# A nanobody on the strands of a DUF3576 protein

The surface we are looking at was made mostly of beta strands, bordered by loops. It offered small serines, threonines and glycines, interspersed with charged and aromatic side chains. It belonged to a DUF3576 domain-containing protein from Halieaceae, and the binder covering it was a nanobody.

Here is the target sequence, possibly one domain of the protein: MKFRIYALLASLLLTACTGSTVTSVDKHGGNVYALPAAVVDRMLVDAMSAEIPKGELSRGSMNYPSYSGDVMWGAIDTDTITAVARPAVGRKIDGTEVDGFVFEVSRYGTAPASGKPTAKRIHAKLQADAELTGTGAAFVRFK

And here is the starting nanobody: DVQLQASGGGSVQAGGSLRLSCVASQNISRLDDVGWYRQVPGSQRERVALIIRDFIFYAGSVEGRFTISRDNAKNSIYLQMNNLKPEDSAVYYCRARNDGSYWGQGTQVTVSS

Folding the sequences together gives this model.
């Protein structure tokens, strides 16, 4: 209905919604990473901590790794960044299916551009770190 | 434009409970997110709890003790605060967002040893 209305820049997706999301499934070669949940949780914290002080991060209540934090852009206004690792199924080149995670980083807020570059940098770090593991597989479906 | 009216603050001894309420002037089901922040003099506001889409987030210092909830029928957002500690003393603000960012007025919470 009203997703990604505020994704005016930084996202290459056409948007008609109230937020913007950077996700590995939106990129060519969409990637699922077959990594343990504890490793992915740490990766989320590390990538978020590059932009938002670790003590200001909040862990989500979902049964998969998720974190949020605020980026200030005025005296009291913030954008909110969420980074989640969604359970998904990927397919390797040999055709086998594997369980793993897709990284999604979303920005919510009213600032013209303060949160979008931050969400993009966080996602780029997650993607780069995940690619180094060699565990990527083509996206098939969310679990 | 969304107007928020916060209430429920007060004084309580450590270990006690309080419930904060925030009534919105618009249907809260049309808001993108709702949350509670707190501030002590001389510090920046810190986020305490957030409902955003189907996610709920808590600050580490309040996880397991505080519960954010909303009641669409009453157009209200709540913060149930249990097992309160002196370090929870602050002015508490609710915030809601859609196309804009809107803050309630503060309500003071004071927790005595």
């Amino acid at each position: 209905m009203k997703f990604r209305i505020y994704a005016l820049l930084a996202s290459l997706l056409l948007t008609a919604c109230t937020g913007s999301t950077v996700t590995s499934v939106d990129k060519h070669g969409g990637n699922v990473y077959a990594l343990p949940a504890a490793v992915v949780d740490r990766m989320l914290v590390d990538a978020m901590s590059a932009e938002i002080p670790k003590g200001e991060l909040s862990r989500g209540s979902m049964n998969y790794p998720s974190y949020s934090g605020d980026v200030m852009w005025g005296a009291i206004d913030t954008d909110t960044i969420t980074a989640v690792a969604r359970p998904a199924v990927g397919r390797k080149i040999d055709g086998t299916e594997v369980d793993g995670f897709v990284f999604e980083v979303s920005r919510y807020g009213t600032a013209p551009a303060s949160g979008k570059p931050t969400a993009k940098r966080i996602h780029a770090k997650l993607q780069a770190d995940a690619e180094l593991t060699g565990t990527g597989a083509a996206f098939v479906r969310f679990k | 434009d969304v107007q928020l009216q916060a209430s429920g603050g007060g004084s309580v001894q450590a270990g006690g409970s309080l419930r904060l309420s925030c009534v919105a002037s618009q249907n809260i089901s049309r808001l993108d997110d709702v949350g509670w922040y707190r501030q002590v003099p001389g510090s920046q506001r810190e986020r305490v709890a957030l409902i955003i889409r189907d996610f709920i987030f808590y600050a580490g210092s309040v996880e397991g003790r505080f519960t954010i909830s909303r009641d669409n029928a009453k157009n209200s957002i709540y913060l149930q605060m249990n097992n309160l500690k002196p370090e929870d003393s602050a002015v508490y603000y609710c915030r809601a967002r859609n196309d804009g960012s809107y803050w309630g007025q503060g309500t003071q919470v004071t927790v005595s040893s």

Every structure and outcome here is a computed prediction, untested by experiment. Numbering runs sequentially along each chain, without an antibody scheme. In each round, a script made substitutions in the best design so far, which I will call the reference.

## The CDR2 and CDR3 loops

Round 1 tried R53->K, and the binder came out likely on par with the reference. In CDR2, arginine had rested against the target's Y108, and lysine did the same. Both have a long hydrocarbon stem that can lie along an aromatic ring, which may explain the tie. The starting design remained the reference.

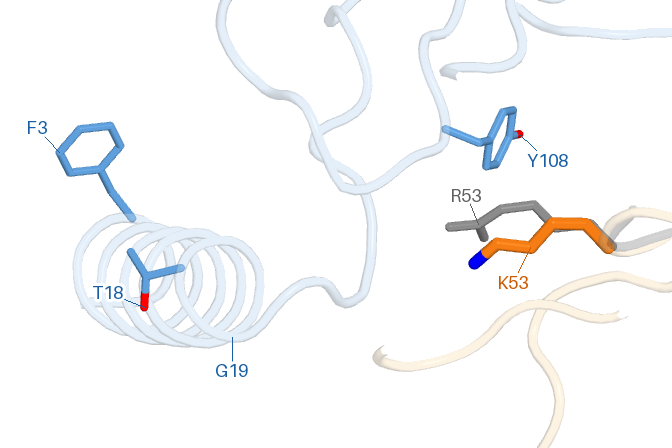
R53->K near the target's Y108, with the old side chain gray, the new one orange and target residues blue, as in all the close-ups. Only one of the repeated predictions is pictured each time, with dashes for its possible hydrogen bonds; the text goes by what most predictions agree on, which may be fewer bonds.

Round 2 tried F57->W. Judged against the reference, its predicted hold on the target was far looser. The binder's F57, in CDR2, had lain across the target's S58, R59, G60, S66, Y67, S68 and T82. With tryptophan, no reliable binding arrangement emerged. A glycine and small neighbors can leave a shallow bed for a ring, and perhaps the larger double ring overfilled it. Phenylalanine stayed.

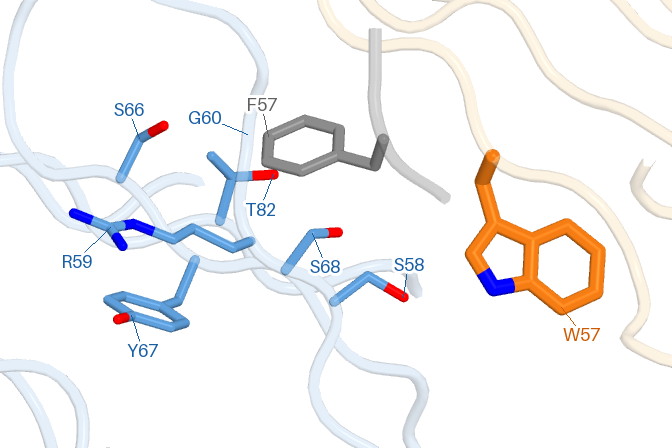
F57->W with the target's S58, G60, S66, S68 and T82.

Round 3 brought D99->S, which, put simply, was predicted to leave the binder sticking just as before. This CDR3 aspartate had only grazed the target's T110, and serine grazed T18 and T110. With so little contact, the charge apparently mattered little. The substitution was not kept.

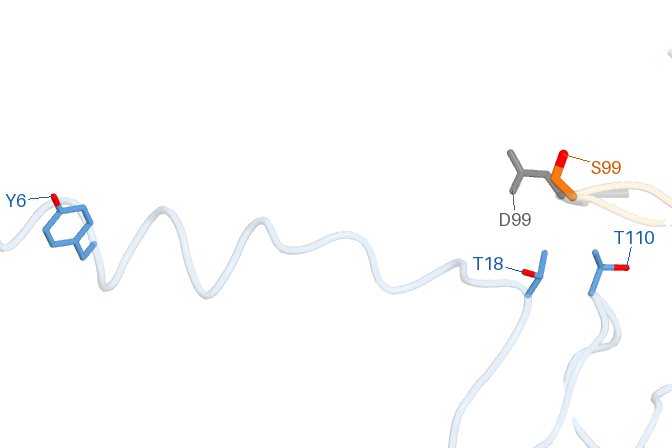
D99->S near the target's T18 and T110.

Round 4 paired F57->V with S101->R: a probable impairment, and a large one. Valine removed the ring from the patch around the target's G60. In CDR3, a long, positive arginine replaced a serine that had hydrogen-bonded to the target's D77. The variant could not be placed on the target with confidence. Losing the ring was a plausible cause, but the pair could not tell us which change was responsible, and both were dropped.

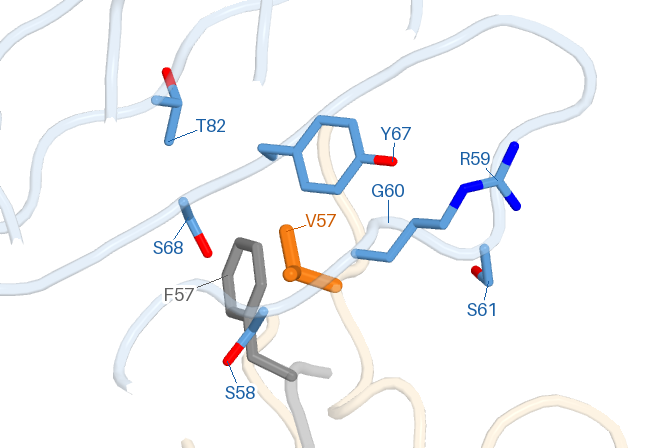
The F57->V substitution with the target's S58, G60, S68 and T82.

Round 5 asked about I56->S. Should the binder carry it, the prediction went, affinity would hold steady. This CDR2 position hydrogen-bonded to the target's S61 through its backbone, both before and after. Serine has the same backbone atoms to offer, so the side chain seemed secondary. The reference was unchanged.

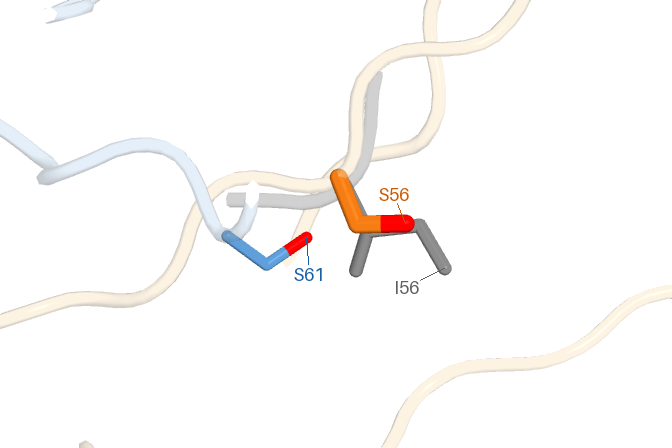
I56->S beside the target's S61.

## Around the target's T23 and T78

In round 6, D32->I was expected to raise affinity for the target. The aspartate, in CDR1, had no lasting contact, whereas isoleucine settled against the target's T23. Threonine carries a methyl group, so a nonpolar neighbor could plausibly gain packing there without the cost of pulling a charge out of water. This variant became the reference.

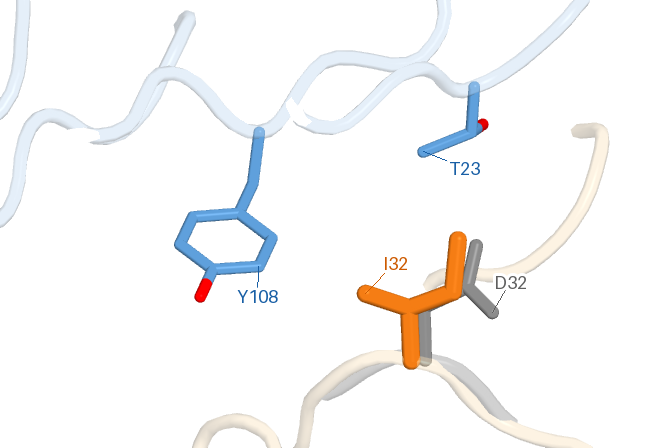
D32->I with the target's T23 and Y108, the old binder laid onto the new pose.

Round 7 tried N98->A, leaving the binder likely level with the reference. The CDR3 asparagine had made a backbone hydrogen bond to the target's T23, while alanine merely brushed V22. That bond apparently contributed little overall. Asparagine was retained.

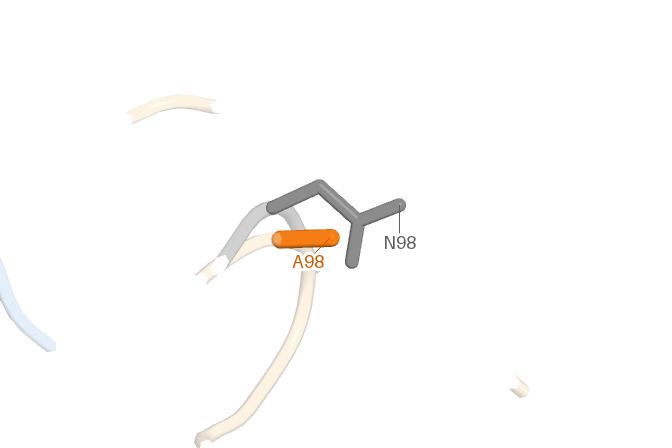
N98->A, the old binder laid onto the new pose, with no target residue close enough to draw.

Round 8 tried R95->H, and its modelled hold was neither firmer nor looser than the reference's. The CDR3 arginine had hydrogen-bonded to the target's T78, but the shorter histidine found no regular partner. Elsewhere, the binder's Y58 gained packing on the target's S61, and the binder's R47 lost a hydrogen bond to the backbone of the target's S68. These shifts may have balanced out, or the lost bonds may have been minor. Arginine stayed.

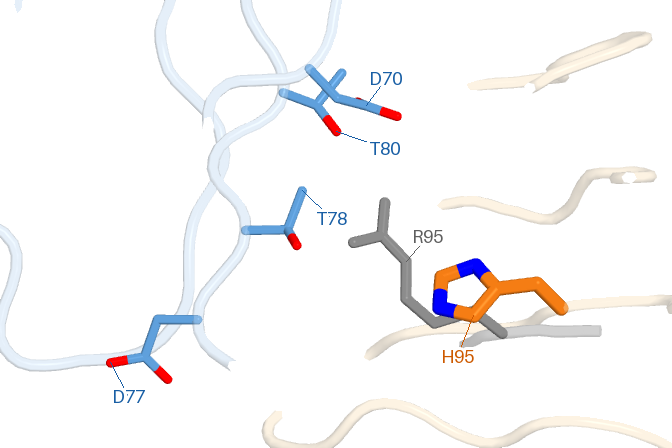
R95->H among the target's D70, D77, T78 and T80.

## The face under CDR2 and CDR1

Round 9 combined R53->K with D54->E. Put simply, the pair was predicted to make the binder stick more tightly. At CDR2 position 53, lysine took over arginine's contact with the target's Y108. Next door, aspartate had lacked a steady partner, but glutamate, one carbon longer, formed a salt bridge with the target's R86 and leaned on M62.

The neighbors adjusted too. The binder's I52 and F57 lost contact with the target's T80 and M62, respectively, and the binder's Y58 traded a backbone bond with the target's R59 for one with S58. Since R53->K alone had been neutral, glutamate's reach was the likelier explanation, though D54->E was never tried alone. Both substitutions joined I32 in the new reference.

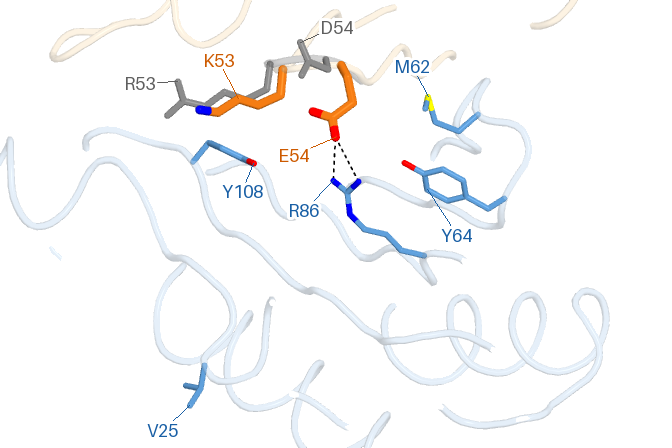
R53->K and D54->E with the target's M62, R86 and Y108.

Round 10 brought A59->Y: a probable impairment, and a severe one. This CDR2 alanine had only just reached the target's S58, and with tyrosine there was no dependable pose. Light contact need not mean spare room, and the bulky ring may have crowded the target or disturbed the binder's own loop. Alanine stayed.

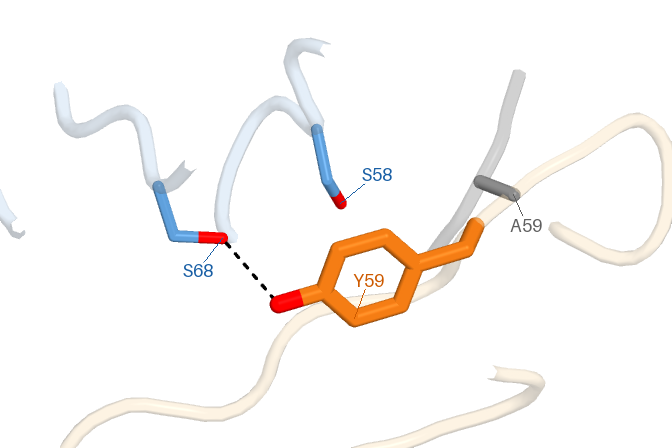
A59->Y near the target's S58 and S68.

Round 11 turned to I32->V. Were the binder to carry it, its computed affinity would stay about the same. In the current reference, this CDR1 isoleucine lay against the target's Y108, and valine preserved that contact. Either branched, nonpolar side chain seemed sufficient, and isoleucine was kept.

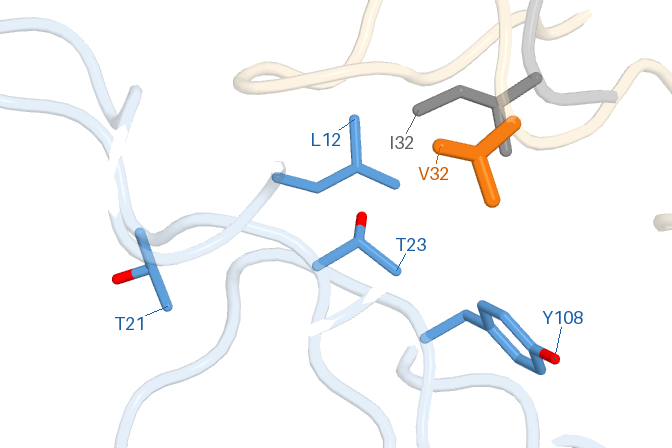
I32->V with the target's T21, T23 and Y108.

In round 12, F57->H was expected to lower affinity sharply. Histidine covered much of phenylalanine's patch and added hydrogen bonds to the target's S66 and S68, but it lost contact with T82. The binder's Y58 also switched its backbone bond from the target's S58 to R59. Notice that the extra hydrogen bonds did not rescue it. I would infer that a smaller, polar ring packed less well and paid more for leaving water. The substitution was discarded.

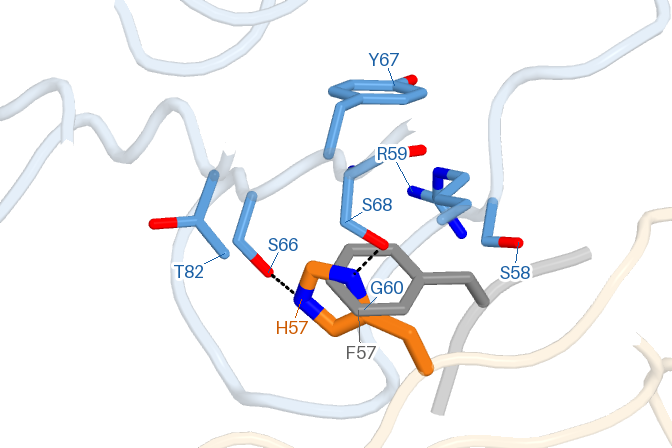
F57->H with the target's S66, S68 and T82.

## The strands beneath CDR3 and CDR2

Round 13 tried S101->I, giving a binder likely tighter than the reference. In CDR3, serine's hydrogen bond to the target's D77 gave way to isoleucine packing against T78. The binder's R47, I52 and F57 picked up contacts with the target's G69, T80 and M62, respectively. Meanwhile, the binder's R95 lost a salt bridge with D77, and its R47 and Y58 lost backbone-mediated bonds to S68 and S58. Nonpolar packing seemingly outweighed those polar contacts, and I101 entered the reference.

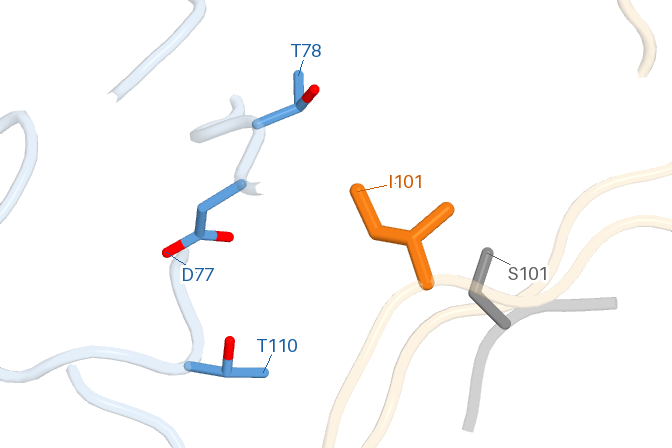
S101->I with the target's D77, T78 and T110.

Round 14 tried F57->I. Against the reference, its predicted grip was much looser. Phenylalanine had covered the patch around the target's G60, now including M62, while isoleucine yielded no trustworthy pose. Being nonpolar was apparently not enough. Taken with tryptophan, histidine and the valine-containing pair, this suggested a need for a flat, nonpolar ring of just the right size. F57 stayed.

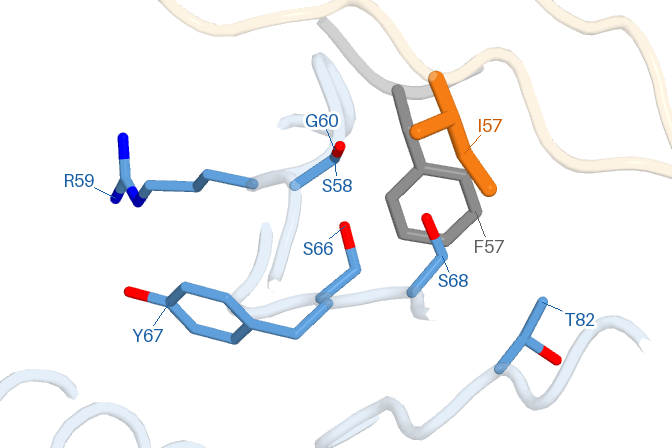
F57->I with the target's S58, G60, Y67, S68 and T82.

Round 15 brought R97->Y, which, put simply, was predicted to make the binder stick far less tightly. The CDR3 arginine had hydrogen-bonded to the target's T80 and the backbone of T78. Tyrosine instead lay against Y108 and G109, bonding to the latter's backbone.

The binder's R95 gained bonds to the target's T78 but lost its salt bridge with D70, which the binder's Y37 now packed against. The binder's I101 and F57 also lost their contacts with T78 and M62. Arginine's long reach and hydrogen-bonding tip may have helped organize this whole region, and it was kept.

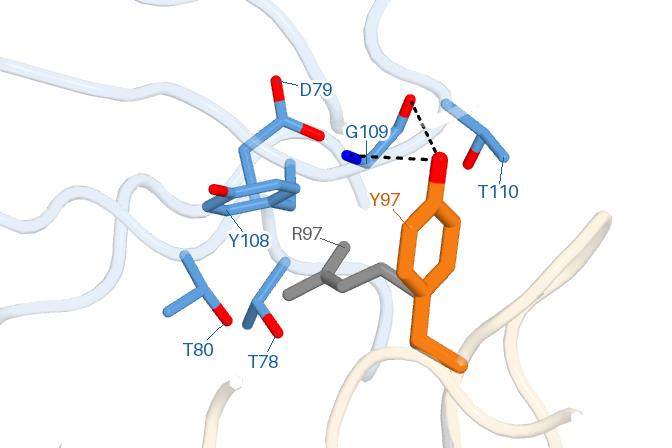
R97->Y with the target's T78, T80, Y108 and G109.

## The whole interface

The best design overall came from round 13 and carried D32->I, R53->K, D54->E and S101->I. It had a confidently modelled interface and was predicted to bind far better than the start.

Here is its sequence: DVQLQASGGGSVQAGGSLRLSCVASQNISRLIDVGWYRQVPGSQRERVALIIKEFIFYAGSVEGRFTISRDNAKNSIYLQMNNLKPEDSAVYYCRARNDGIYWGQGTQVTVSS

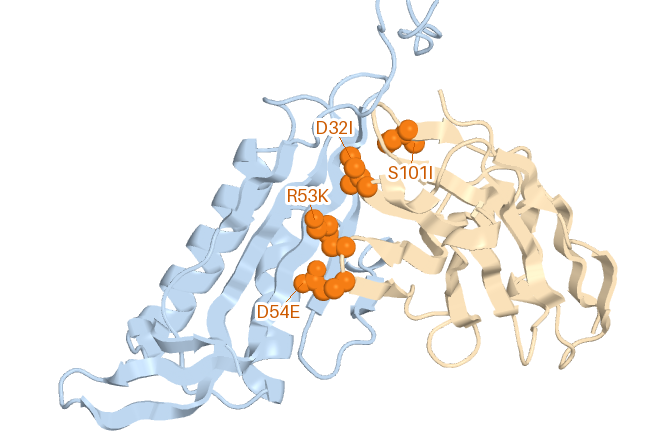
The final complex, with the target pale blue, the binder pale orange and the side chains that differ from the start as orange spheres.

So what did this target want? The predictions favored phenylalanine at binder position 57, over the target's G60 patch, and arginine at 97, reaching T78 and T80. They favored branched, nonpolar side chains at 32, beside the target's T23 and Y108, and at 101, against T78. Glutamate at 54, alongside lysine at 53, supplied a partner for the target's R86.

The binder's Y37 and R47 engaged the target's D70, while I52, F55 and Y58 added packing, though none was varied. Binder positions 53, 56, 95, 98 and 99 tolerated the substitutions tried. What the predictions argued against was a bulky ring at 59, tyrosine at 97, and a larger, more polar or branched replacement for F57.